Biochemist: The target is an acyl-CoA thioesterase from Chloroflexota, and the binder is a 75-residue minibinder.

Target sequence: MSETTFRVRYAETDQMGIVHHASYVVWLEEGRSSWMRAHGRSYAQFEQEGFVLAVTDLQVRYHKAARYDQAVTVRCWVEKVRSRQLEFGYEIVDAETGERFVSAHTRHVCLNRQGRVVNIPETWQDFLRQPAG

Starting design: MTPEEILQRALREAEEELVREGLLKEPRGPVEVKGYSGPDFPPESVFRVSAFMSDEIIRRLFEALDRGVEEIRRR

The two are predicted to dock like this:
């Protein structure tokens, strides 16, 4: 599991200071990227090797709205690694109270540069299966 | 229209636009929205998207969702 903490910025909120639904989705992406970096690799490295992870399913559950200048913690973990598929779990909480703002789940499929579904390289499967989450 | 119907329409329109732009081959079917009561105080809001998508496409869909939220707020 990885954790990334930051304060909500104006760019992420509407005129009332309420975080846009889309802003949380960007934070989920940051969570995935941070997970890989915290475990010794990066998603950029995965792409440099000729692969991409395309989202096939996304579920976002909004429990409570976050607001401008609240401190939030984005938690991300790997739930499943399959030959061609990868699943992440997420939770976004108030960094001070632990109250839940969002829970989410994504499923991805591995593509090559030609856009064809291929196996996640074995070394990346081993990396993704690290006991951290 | 109900708030959920407004949001669903906004997402459908965005999918059609993405198809016209060549970013999606075809619409993937309805996005599921459940329990949505508003941006500030949802008892529970669930958005489910099933598509073969890049992060750009996902951001575009959720930006369309936020435009639907603005419409709901004006009503």
């Amino acid at each position: 599991m990885s954790e990334t903490t930051f304060r909500v910025r104006y760019a992420e909120t509407d005129q009332m200071g309420i975080v846009h639904h889309a802003s949380y989705v960007v934070w989920l992406e940051e969570g995935r990227s941070s997970w890989m970096r915290a475990h010794g690799r990066s998603y950029a490295q995965f792409e440099q090797e000729g692969f991409v992870l395309a989202v096939t399913d996304l579920q976002v559950r909004y429990h409570k709205a976050a607001r401008y200048d609240q401190a939030v913690t984005v938690r991300c973990w790997v739930e499943k690694v399959r030959s061609r598929q990868l699943e992440f779990g997420y939770e976004i909480v108030d960094a001070e109270t632990g109250e839940r703002f969002v829970s989410a789940h994504t499923r991805h499929v591995c593509l090559n540069r030609q856009g064809r579904v291929v196996n996640i390289p074995e070394t990346w499967q081993d990396f993704l299966r690290q006991p951290a989450g | 229209m109900t708030p959920e119907e407004i949001l669903q329409r906004a997402l459908r329109e965005a999918e059609e636009e993405l198809v016209r732009e060549g970013l999606l081959k075809e619409p993937r079917g309805p996005v599921e929205v459940k329990g949505y009561s508003g941006p500030d105080f949802p008892p529970e809001s669930v958005f489910r998207v099933s598509a073969f998508m890049s992060d750009e496409i996902i951001r575009r869909l959720f930006e369309a969702l936020d435009r639907g939220v603005e419409e709901i707020r004006r009503r």

How do they fit together?

Structural biologist: The structures are computed rather than measured, and each verdict on binding is a prediction from a modeled interface score. The binder's second strand and the following loop, from S45 to M53, form backbone hydrogen bonds along the target's V55 to Y62. Its second helix lies alongside, with F62 nestled among the target's H21, A22, V25, L58, V60 and Y62. Binder D66 hydrogen bonds to target H21, while binder E44, D55, R59 and R73 form salt bridges with target R61, R32, E29 and D14, respectively.

Biochemist: What does F62Y+E70A do in the binder's second helix?

Structural biologist: It is expected to hurt. The variant cannot be placed reliably on the target, so there are no new contacts to inspect. E70A removes a negative charge near target D14, which seems harmless. Tyrosine may push a hydroxyl into the largely nonpolar pocket that F62 fills, though neither mutation is tested alone.

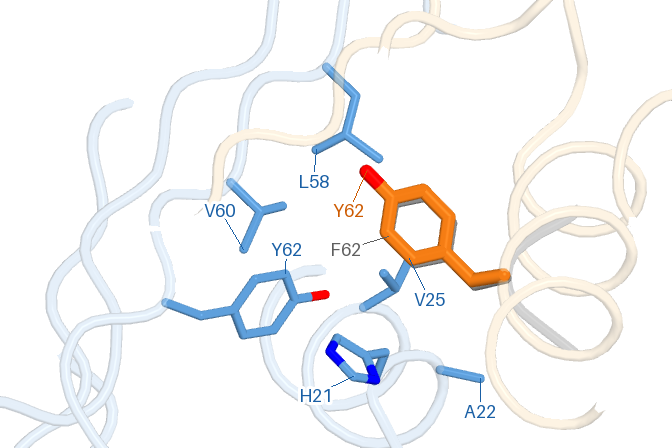
F62Y beside target H21, A22, V25, L58, V60 and Y62, with the old side chain gray, the new one orange and target residues blue. Each close-up shows one of several predicted models, with close polar atoms joined by dashes; the text counts only contacts that most of the models share.

Biochemist: And A51G+F52V, in the loop after the second strand?

Structural biologist: Predicted affinity increases, making this the best design so far. G51 keeps the backbone hydrogen bond to target T56. F52 rests against target A54, V109 and L111, whereas valine only grazes that area. Less contact hardly explains a gain, but a smaller, more flexible loop might settle more easily.

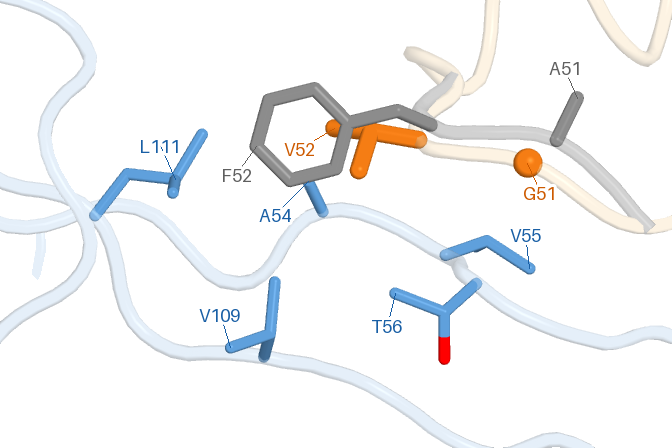
A51G+F52V with target A54, V55, T56, V109 and L111.

Biochemist: What about G68F, in the second helix?

Structural biologist: It is inferior by the score. Neither residue makes lasting contact with the target, so the interface offers no explanation. A large ring might crowd the binder's own fold.

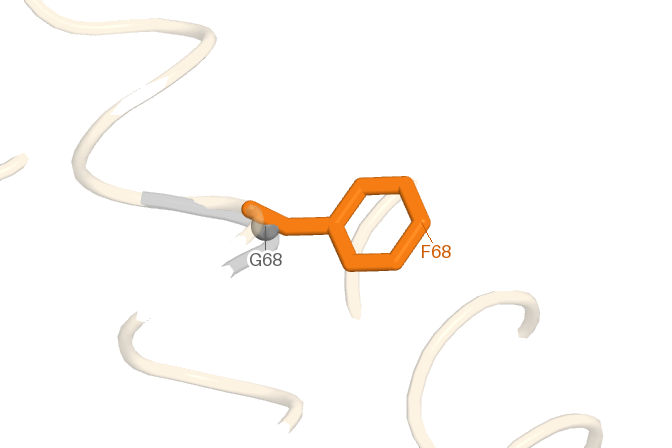
G68F, with no target residue near enough to draw.

Biochemist: How does G51Y+D55Y+I58V fare?

Structural biologist: Predicted affinity decreases, and no trustworthy bound arrangement emerges. In the best design so far, G51 bonds to target T56, D55 pairs with target R32 near the like-charged E29, and I58 leans on target V55. Two bulky rings and a shortened hydrophobic side chain could disrupt this corner, but the blame cannot be divided.

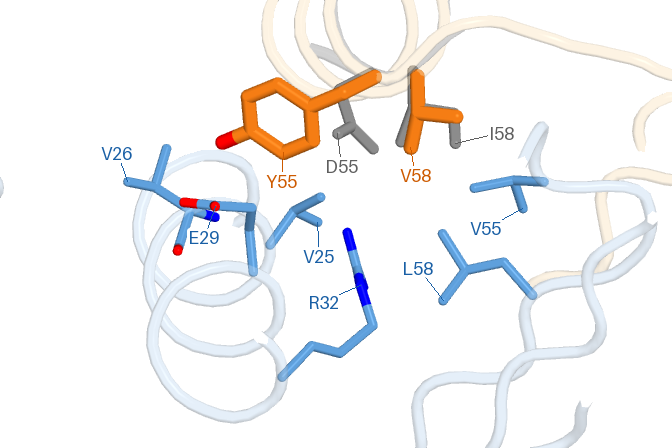
D55Y and I58V among target V25, V26, E29, R32, V55 and L58.

Biochemist: Take Y36H+G51H, both in loops.

Structural biologist: That pair is expected to hurt. Binder position 36 gives up a faint touch on target H21, while H51 retains the backbone bond to target T56. These small changes explain little. Both variants with a ring at 51 do worse, suggesting that it favors something small, although each carries other mutations.

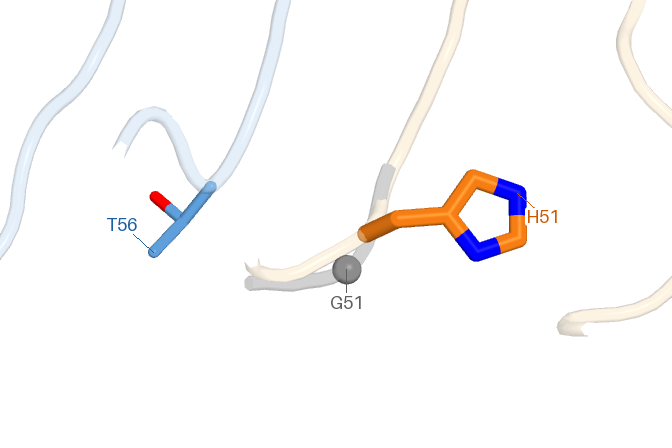
G51H next to target T56.

Biochemist: What happens with F41E+R48T+M53L?

Structural biologist: It is superior by the score, and all three are carried forward. T48 loses arginine's hydrogen bond to target Q59 but still lies against it. L53 preserves the backbone bond to target V55, and position 41 stays clear of the target. Binder V49 gains packing with target L58. Threonine suits strands and may steady this one, but the credit belongs to the set.

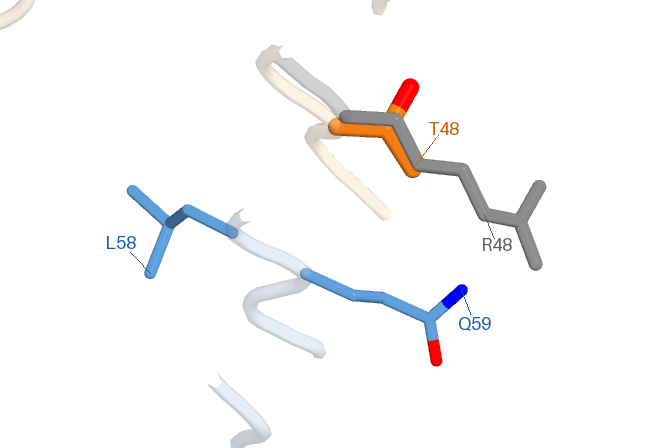
R48T alongside target L58 and Q59.

Biochemist: And F47W+E63A?

Structural biologist: Predicted affinity falls. Like phenylalanine, W47 contacts target H21 and Y62 and keeps the backbone bond to target V60. Binder position 63 skims target A22 either way. Binder E44 picks up target H63, but binder L65 loses target H21, so the larger ring may be nudging the helix aside.

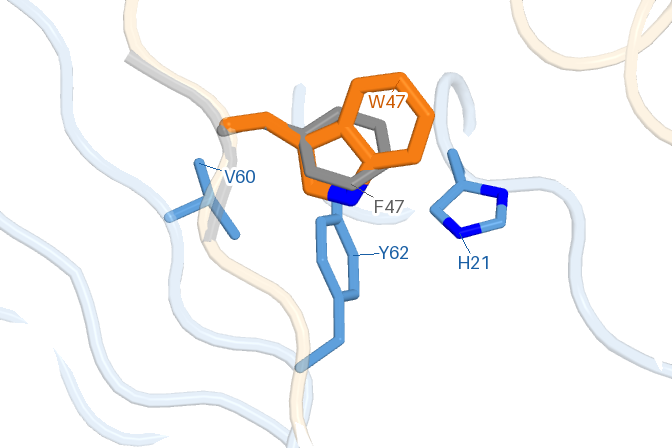
F47W with target H21, V60 and Y62.

Biochemist: What does Y36K+F62L give?

Structural biologist: A design inferior by the score. K36 loses the light touch on target H21. L62 still reaches target A22 and V25, but no longer H21 or L58. Binder F47 and T48 also lose packing, and binder K34 comes near the like-charged target R61. New hydrogen bonds from binder D40 and E41 to target R67 and A65 evidently do not compensate. Leucine probably underfills the pocket.

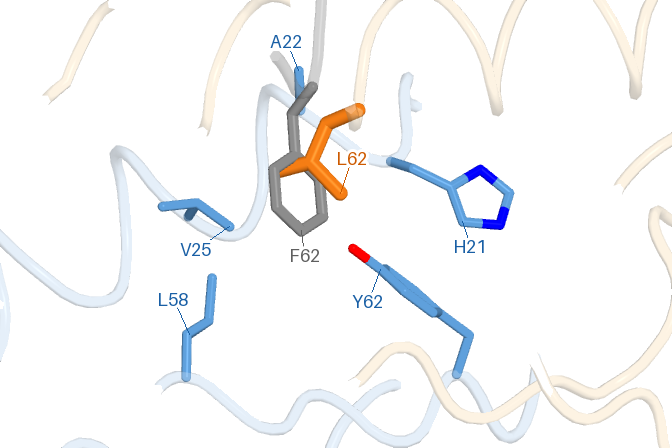
F62L amid target H21, A22, V25, L58 and Y62.

Biochemist: How about V46A+R73E?

Structural biologist: This is expected to hurt, and either mutation could contribute. V46 sits against target Q59 and R61, while alanine merely brushes V60 and R61. R73E turns a salt bridge with target D14 into a meeting of two negative charges. Binder E44 gains contact with target H63, apparently to little benefit.

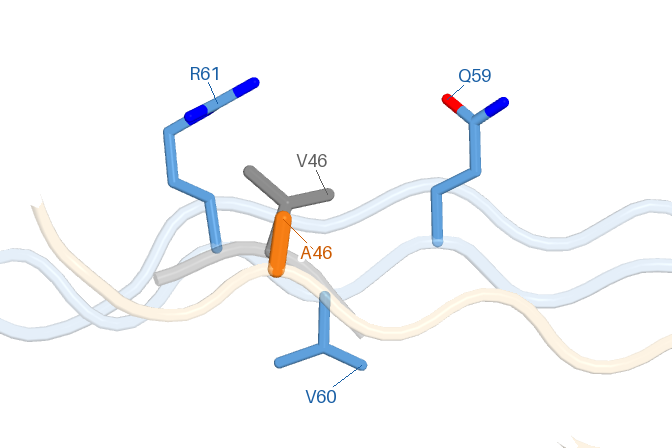
V46A facing target Q59, V60 and R61.

Biochemist: And P39E+D55A?

Structural biologist: Predicted affinity decreases. Binder position 39 loses a glancing contact with target I18. A55 escapes the like charge of target E29 but forfeits the salt bridge to R32. Binder T48 and V49 also stop packing against target Q59 and L58, so the cost may be spread across the interface.

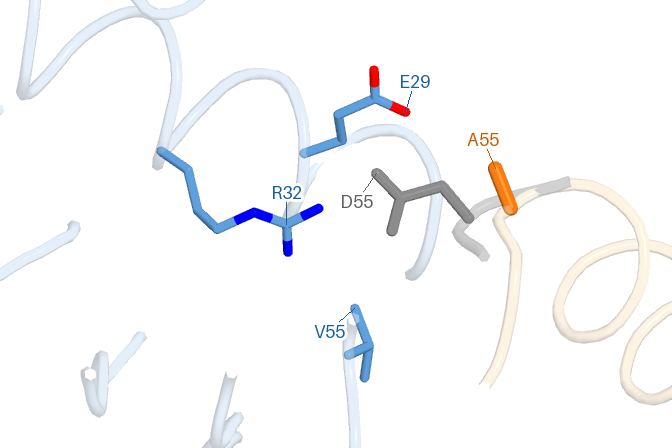
D55A near target E29, R32 and V55.

Biochemist: What comes of E15Q+E63Q, one in each helix?

Structural biologist: The pair is expected to help and joins the best design so far. Q15 is away from the target, and Q63, like glutamate, only grazes target A22. Elsewhere, binder L53, I58 and F62 gain packing with target V55, V25 and V60, respectively, while binder V49 loses target L58. Removing two negative charges may allow a closer fit, but any such effect is indirect.

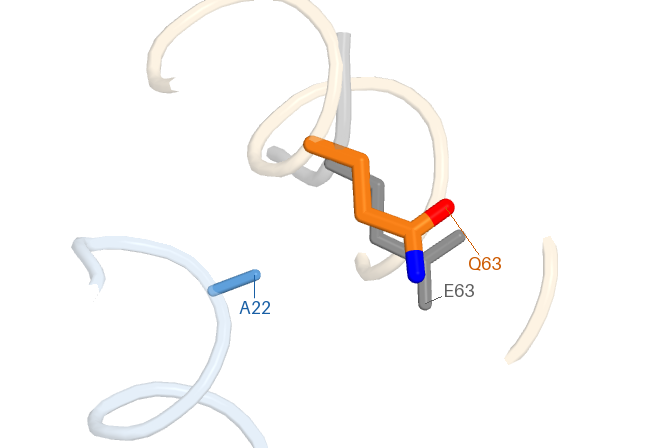
E63Q beside target A22.

Biochemist: What about Q8R+S45A?

Structural biologist: By the score, it is inferior. Binder position 8 stays away from the target. In the best design so far, S45 only lightly touches target V60 and Y62, whereas A45 forms a backbone hydrogen bond with Y62. That looks favorable, so the contacts leave the result unexplained.

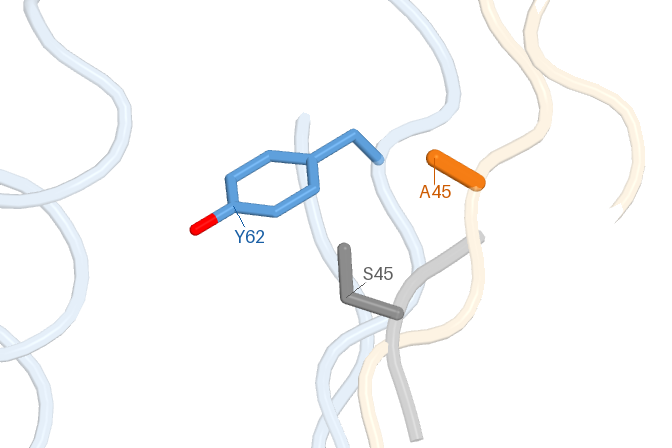
S45A beside target Y62, with the old binder overlaid on the new pose.

Biochemist: And K34L, in the first strand?

Structural biologist: Predicted affinity increases, and the leucine is kept. Lysine makes no lasting target contact, but leucine packs against target R61. It plausibly suits the nonpolar stem of arginine while removing a positive charge from the neighborhood. Binder D40 gains a backbone hydrogen bond with target R67, and binder E41 gains a salt bridge to R67 and a hydrogen bond to the backbone of target A65. Binder D55 loses its bridge to target R32, so that pairing appears dispensable.

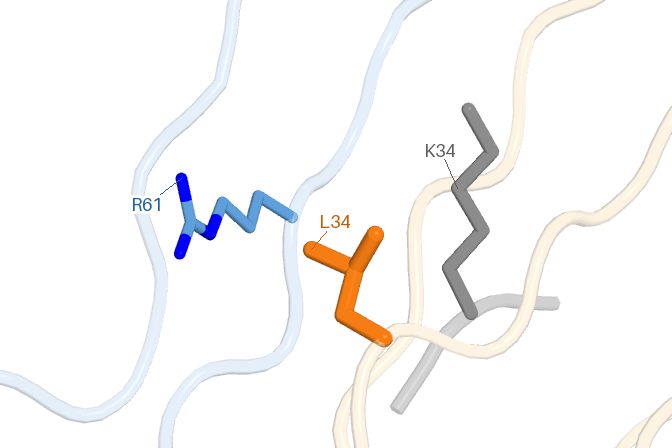
K34L next to target R61, with the old binder superimposed on the new pose.

Biochemist: How does P30S+V46I do?

Structural biologist: It is superior by the score and becomes the best design so far. Binder position 30 remains off the interface. I46 rests on target R61, where valine reaches both R61 and Q59. Binder T48 trades a hydrogen bond to Q59 for packing, and binder S50 loses its hydrogen bond to target D57. Isoleucine may cover the arginine better, or replacing proline may relax the first strand; the contacts do not settle it.

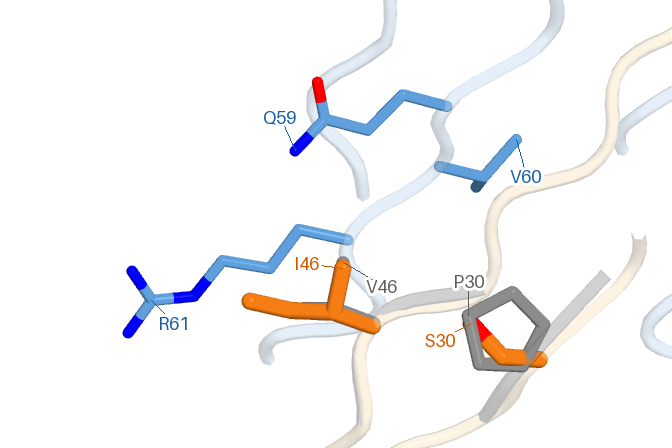
P30S+V46I, with target Q59, V60 and R61.

Biochemist: What does R9E+R75S change?

Structural biologist: Predicted affinity is essentially unchanged, so neither mutation is adopted. Neither position engages the target before or after, which may be why the charge changes matter so little.

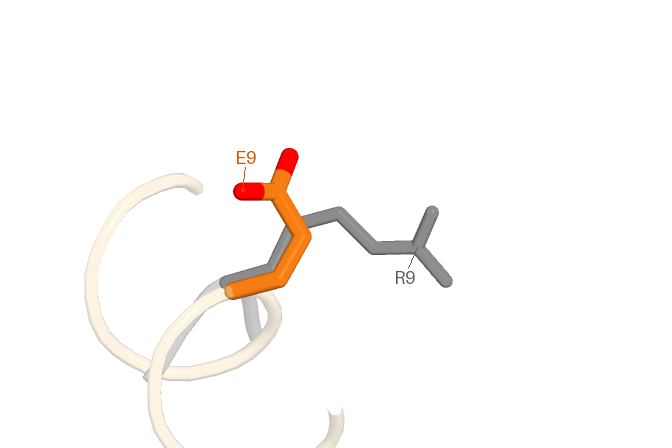
R9E, with no target residue close enough to show.

Biochemist: And V69I, in the second helix?

Structural biologist: It is about level by the score and is not kept. Isoleucine packs against target H21, which valine scarcely reaches. However, binder L65 loses its packing on H21, binder D66 loses a hydrogen bond to it, and binder I58 loses target V25. The gain and losses may cancel.

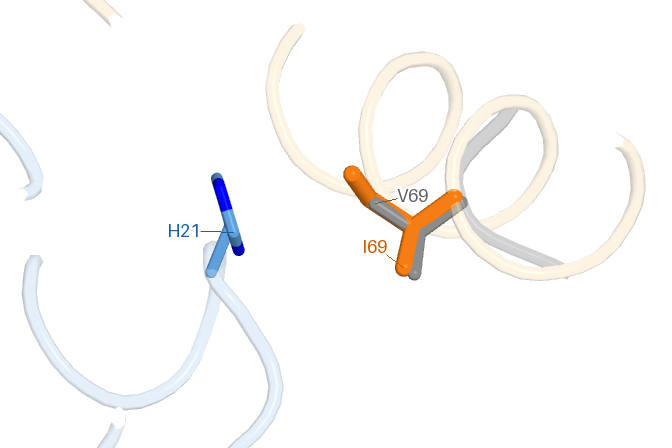
V69I beside target H21.

Biochemist: Which design is best overall?

Structural biologist: The one combining E15Q+P30S+K34L+F41E+V46I+R48T+A51G+F52V+M53L+E63Q. It is predicted to bind far better than the start, and its interface is modeled with confidence.

Final design: MTPEEILQRALREAQEELVREGLLKEPRGSVEVLGYSGPDEPPESIFTVSGVLSDEIIRRLFQALDRGVEEIRRR

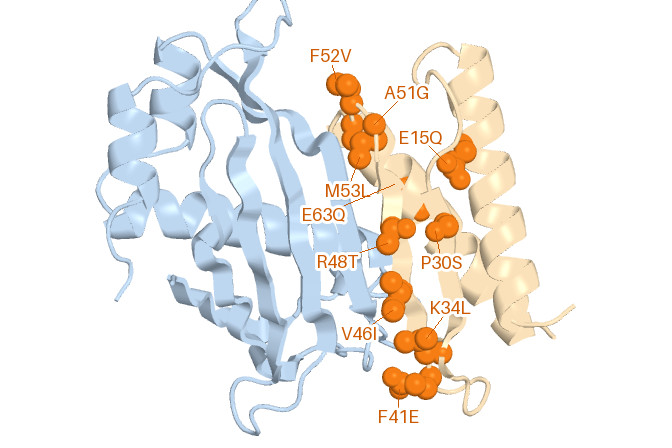
The whole final complex, with the target pale blue, the binder pale orange and side chains that differ from the start as orange spheres.

Biochemist: So what does this target want from a binder?

Structural biologist: The predictions favor a strand and loop that pair with the target's V55 to Y62, through the backbone of binder positions 45, 47, 49, 51 and 53. Beside them, binder F62 fills the pocket around target H21, V25 and L58, flanked by hydrophobic I58 and L65, while D66 hydrogen bonds to target H21.

Target R61 appears to suit branched nonpolar side chains at binder 34 and 46, plus an acid at 44. Binder E41 complements target R67, and binder R73 complements target D14. The favored binder also has glycine at 51, valine at 52 and strand-friendly threonine at 48. Only K34L shows a predicted gain by itself, so the other preferences are less certain.

The predictions argue against phenylalanine at binder 68. More tentatively, since these come with other mutations, they disfavor tyrosine or leucine at 62, rings at 51, tryptophan at 47, alanine at 46 or 55, and a negative charge facing target D14.